# Side-chain requirements for a minibinder against a thioredoxin family protein

A binding site built mostly from loops poses a mixed chemical problem: a partner must cover exposed hydrophobic side chains while satisfying the backbone polar groups between them. The site considered here, on a thioredoxin family protein from Actinomycetota, was of this kind, and its partner was an 86-residue minibinder. All structures and binding outcomes were computational estimates, and none was measured.

Target sequence: MDVTLRYFDGCPNWRLAEQRLRAALDHTGHADVAIALERVETAEDAARVGFIGSPTILLDGADPFGRPGTPAGLSCRLYSTGEGLAGSPSEDQLVEVLS

Starting binder sequence: RMLFIRLKDKLKGDRQEYNPKEAIERQIKDAKRELREESDPKTATTLQLLINEATILFNRIKKGKIPEEDAFNQLYAFVERIVDML

In the starting model, binder helix 3 placed Leu49 against target Leu78, Leu85 and Ala86, while its Glu53 hydrogen-bonded to target Ser75 and the Cys76 backbone. Binder Lys42 met target Glu83, Ile56 met target Phe8 and Gly10, and Arg60 met target Leu74. From helix 4 and the binder's tail, Gln74 hydrogen-bonded to the target Leu74 backbone, and Phe78, Ile82, Met85 and Leu86 together covered target Leu78 and Leu85.

Each variant was compared with the parent sequence, the best design at that point, and its mutations were carried forward only if it ranked higher.

## 1. L49F

L49F was evaluated and predicted to bind far more weakly than the parent sequence. Phenylalanine kept target Leu78 and Ala86 but exchanged Leu85 for Gly87. Binder Glu53 also lost its hydrogen bond to target Ser75, and Ile56 left target Gly10, suggesting that the bulky ring displaced helix 3.

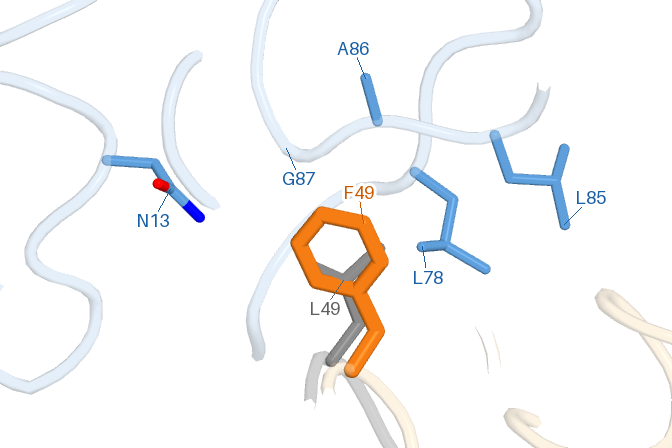
L49F beside target Leu78, Leu85, Ala86 and Gly87, with the old side chain gray, the new one orange and target residues blue. Here and below, any dashes link polar atoms that lie close in one sampled model; the text follows the consensus of the predictions, so the two can differ.

## 2. M85F

The M85F variant was predicted to bind the target worse. Methionine had lain across target Leu78, Tyr79, Ser80 and Leu85, whereas phenylalanine missed Tyr79. A rigid ring probably followed this loop less closely than a flexible chain.

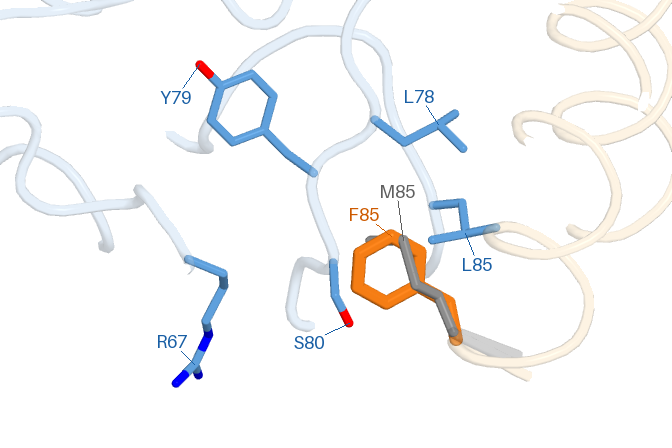
M85F beside target Leu78, Tyr79, Ser80 and Leu85.

## 3. L49F/E53S/F78Y

With L49F/E53S/F78Y included, the binder was expected to fall far short of the parent sequence. No reliable bound arrangement emerged, so new contacts could not be assigned. Serine was probably too short to reproduce the hydrogen bonds of binder Glu53, but L49F had already been damaging alone.

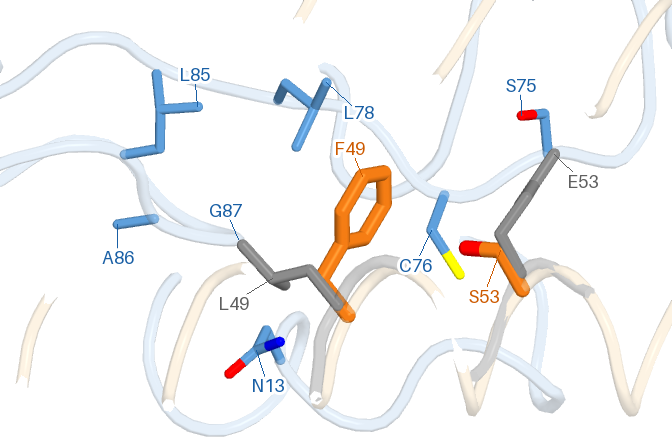
L49F and E53S, superimposed on the parent's pose, near target Ser75, Cys76, Leu78 and Leu85.

## 4. E53D/I82K/L86V

In the event of E53D/I82K/L86V, affinity was predicted to decrease sharply. The binder could not be placed with confidence. Aspartate shortened the reach toward target Ser75, while lysine and valine introduced charge and removed bulk where the binder had covered target Leu85. Any of these could have contributed.

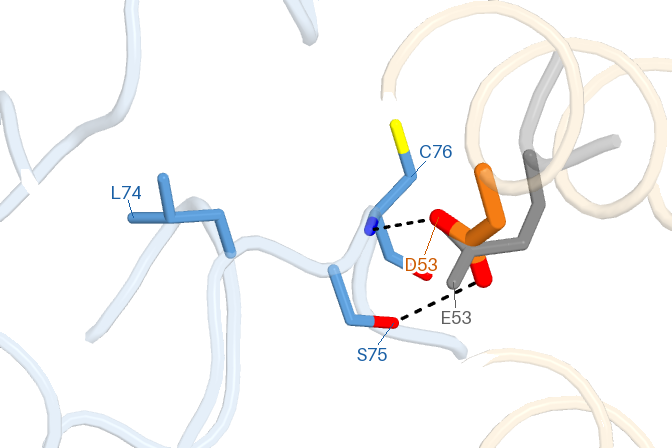
E53D with target Leu74, Ser75 and Cys76.

## 5. T46M

Variant T46M behaved in the model as a compromised binder. On helix 3, threonine had only grazed target Leu85. Methionine packed against that residue, but binder Leu49 lost its contact there, so the longer side chain may have crowded out a more useful neighbor.

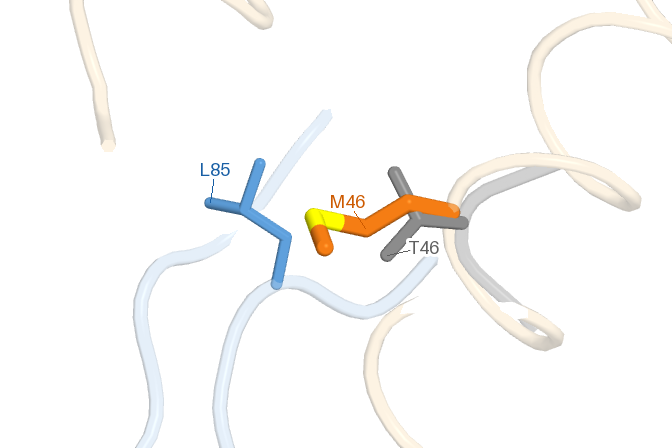
T46M beside target Leu85.

## 6. F78G

Evaluation of F78G gave far weaker predicted binding than the parent sequence. Glycine could not replace the ring's packing against target Leu78, and the binder also lost the hydrogen bond from Glu53 to target Ser75 and the contact of Ile56 with target Gly10. The ring may have braced the wider interface, and glycine may also have loosened helix 4.

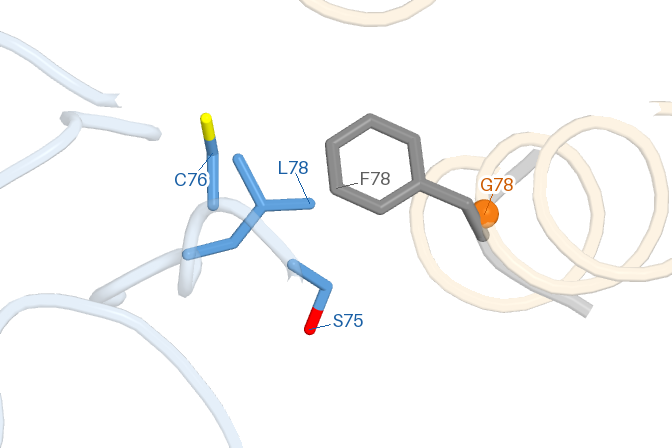
F78G with target Ser75, Cys76 and Leu78.

## 7. R81L

The R81L variant was computed to bind about as well as the parent sequence and was not retained. On helix 4, arginine had brushed target Pro71, Ser75 and Leu78. Leucine settled against target Leu78, which was perhaps already sufficiently covered.

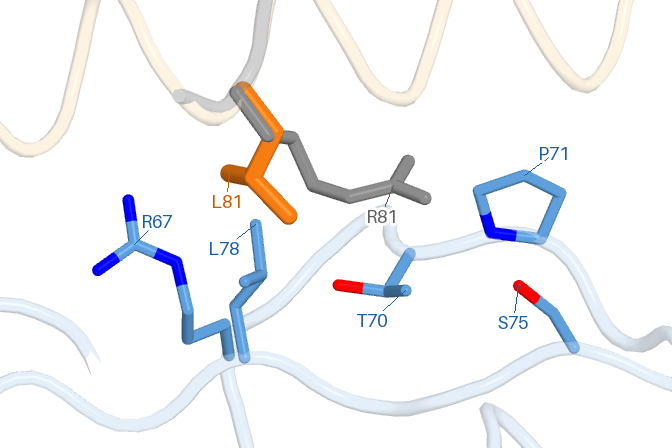
R81L near target Pro71, Ser75 and Leu78.

## 8. K8L/Y18H/N19S

As long as it carried K8L/Y18H/N19S, the binder was expected to track the parent sequence closely. These positions, in binder helix 1 and a loop, made no persistent target contact before or after mutation, consistent with the neutral result.

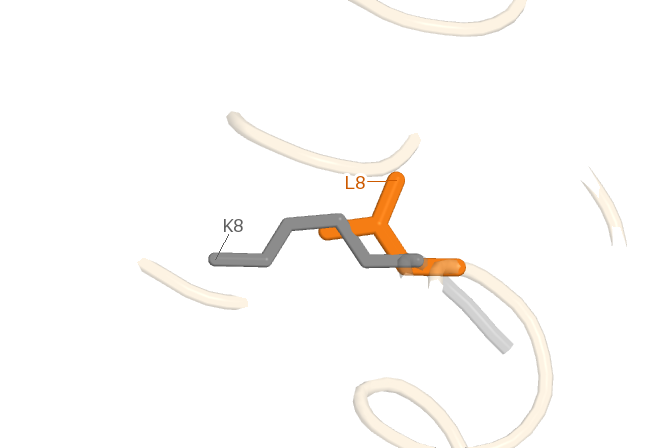
K8L, with no target residue near enough to be drawn.

## 9. N52H/R60K/R81D

With N52H/R60K/R81D, predicted affinity decreased steeply, and no dependable complex was obtained. In the parent sequence, Asn52 had lightly touched target Gly10, Cys11, Pro12 and Cys76, Arg60 had rested on target Leu74, and Arg81 had bordered target Leu78. The effects of a new ring, a shorter basic chain and a reversed charge could not be separated.

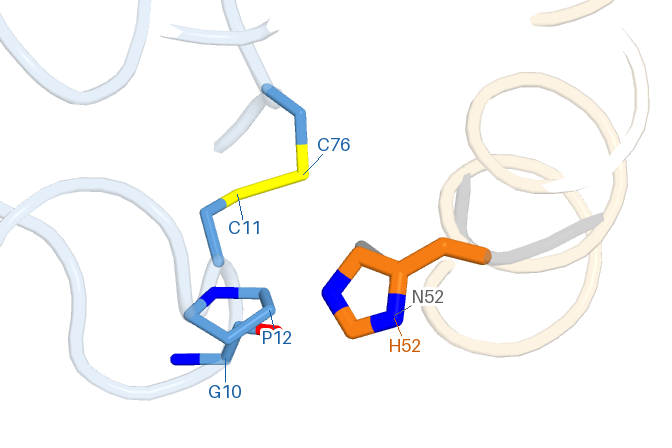
N52H, superimposed on the parent's pose, near target Gly10, Cys11, Pro12 and Cys76.

## 10. D40N

Variant D40N behaved computationally as an equivalent of the parent sequence. Neither residue at this binder loop position engaged the target consistently, so its charge appeared to matter little.

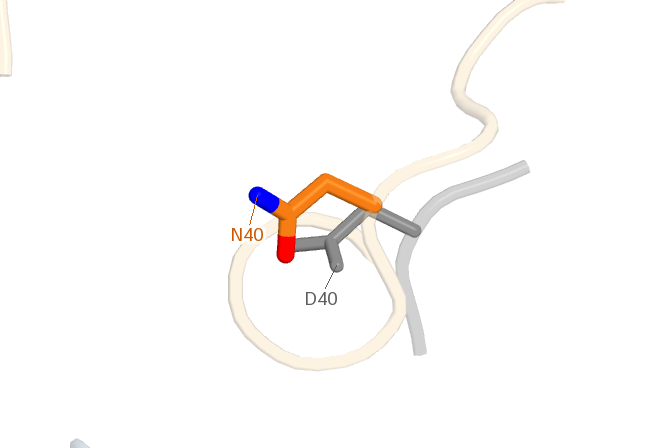
D40N, with no target residue within drawing range.

## 11. L49H

L49H was evaluated, and its modelled binding was far weaker than that of the parent sequence. Histidine kept target Leu78 but lost Leu85 and Ala86. Binder Ile56 and Arg60 parted from target Gly10 and Leu74 respectively, although Ile82 reached target Leu78. Together with L49F, this suggested that the patch accommodated rings poorly, whether polar or not.

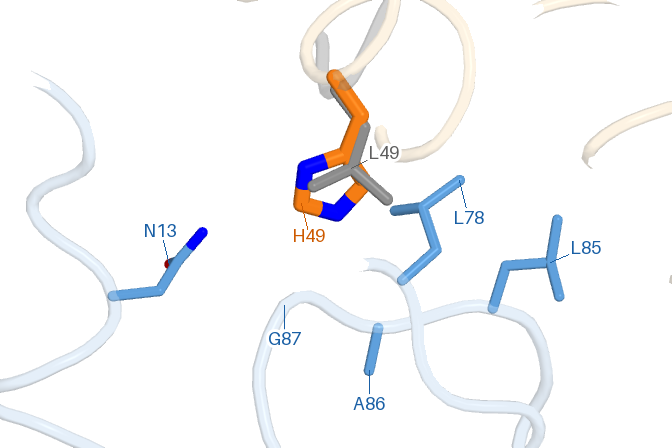
L49H beside target Leu78, Leu85 and Ala86.

## 12. M85I

The M85I variant was predicted to bind far worse. Isoleucine retained target Leu85 but gave up Leu78, Tyr79 and Ser80. Binder Arg81 gained packing with target Leu78, while Glu53 lost its hydrogen bond to target Ser75. As with M85F, hydrophobicity apparently could not substitute for methionine's unbranched reach.

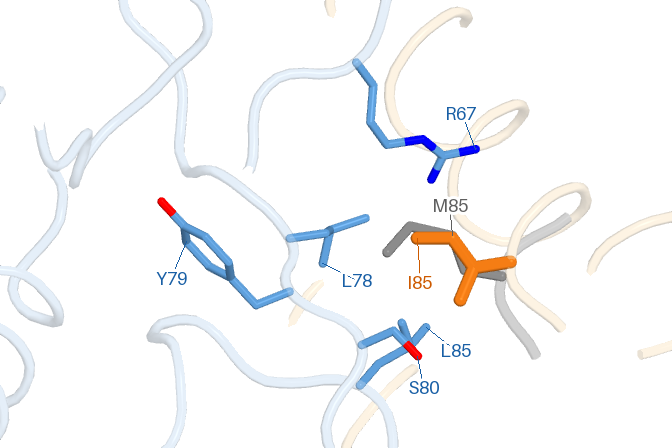
M85I beside target Leu78, Tyr79, Ser80 and Leu85.

## 13. N52D

With N52D included, the binder was expected to outbind the parent sequence, and it became the new parent. Where asparagine on helix 3 had made only glancing contacts, aspartate packed against target Pro12. Binder Ile56 additionally reached target Cys11, and Ile82 reached target Leu78. Because aspartate and asparagine are similar in size, the carboxylate may have encouraged closer seating, although the contacts did not show how.

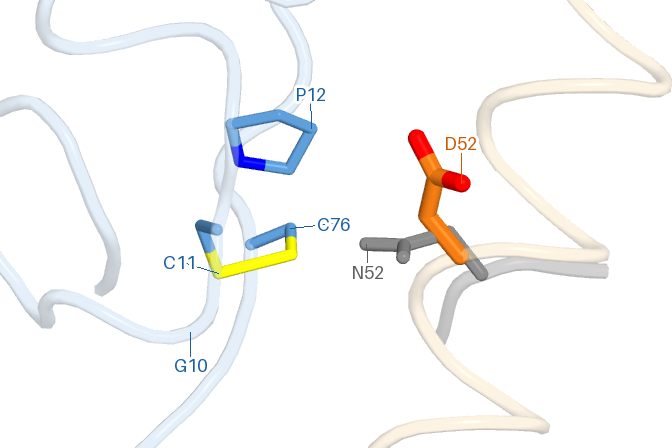
N52D beside target Gly10, Cys11, Pro12 and Cys76.

## 14. F78L/I82Y/L86E

In the event of F78L/I82Y/L86E, affinity was predicted to drop far below that of the new parent sequence. The binder's placement became uncertain. The original residues had covered target Leu78 and Leu85, so reshaping this hydrophobic cluster and adding charge plausibly disrupted it, though no single mutation could be blamed.

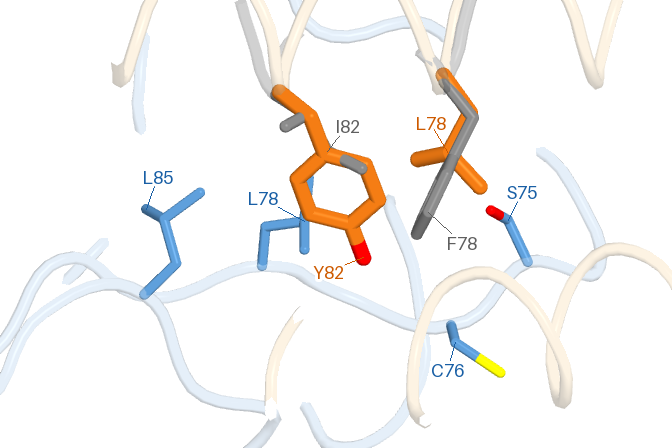
F78L and I82Y with target Ser75, Cys76, Leu78 and Leu85.

## 15. F78G

Variant F78G, now alongside Asp52, behaved in the model as a severely compromised binder. Glycine scarcely reached target Leu78, where the ring had packed, and binder Glu53 again lost its hydrogen bond to target Ser75. N52D evidently did not make the ring dispensable.

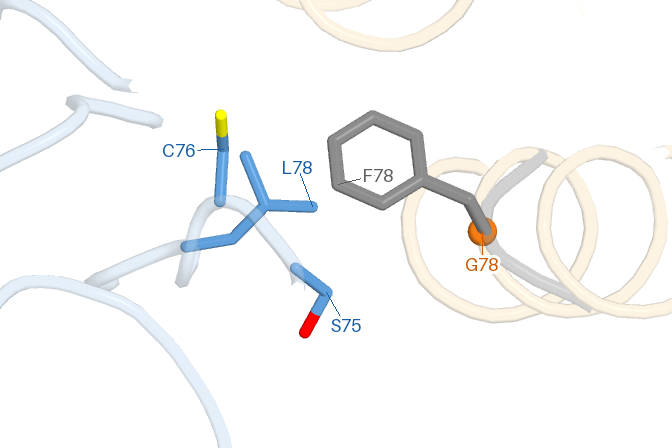
F78G near target Ser75, Cys76 and Leu78.

## 16. K42R/A77G/I82M

K42R/A77G/I82M was evaluated and predicted to bind more strongly than the parent sequence, so all three mutations were kept. Arg42 preserved lysine's packing against target Glu83 and added hydrogen bonds to the backbone of target Gly82 and Glu83, a role well suited to a guanidinium group. Binder Met82 covered target Leu78 and Leu85 as isoleucine had, position 77 remained without lasting contact, and Arg81 gained packing with target Thr70. The hydrogen bonds offered a plausible explanation, but no variant isolated K42R.

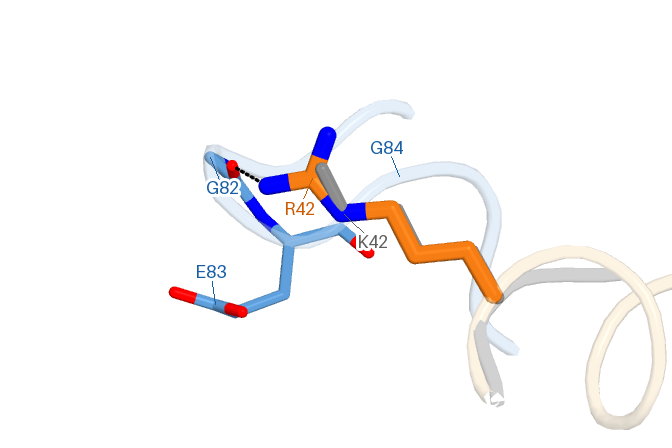
K42R beside target Gly82, Glu83 and Gly84.

## The final design and the preferences of the site

The best design overall carried K42R/N52D/A77G/I82M. It had a confidently modelled interface and was predicted to bind better than the starting design.

Final binder sequence: RMLFIRLKDKLKGDRQEYNPKEAIERQIKDAKRELREESDPRTATTLQLLIDEATILFNRIKKGKIPEEDAFNQLYGFVERMVDML

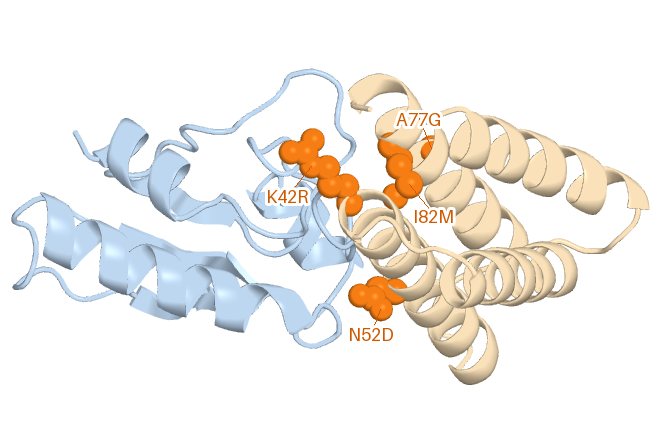
The final complex, with the target pale blue, the binder pale orange and side chains that differ from the start shown as orange spheres.

The predictions favored a closely fitted hydrophobic cover over target Leu78 and Leu85. On the binder, this meant leucine at 49, phenylalanine at 78 and flexible methionine at 85, supported by nonpolar residues at 82 and 86. Around that core, the favored design kept Glu53 hydrogen-bonded to target Ser75 and Cys76, Ile56 against target Phe8, Gly10 and Cys11, and Arg60 and Gln74 at target Leu74. Binder Asp52 was favored on its own, whereas Arg42 was tested only together with Gly77 and Met82.

The predictions disfavored rings at binder position 49, a ring or a branched chain at 85, glycine at 78 and methionine at 46, as well as combinations that shortened Glu53 or put charge into the hydrophobic cluster. Variants confined to positions away from the target made little difference. Overall, the models favored preserving the fit of the hydrophobic center while refining the polar residues at its edges.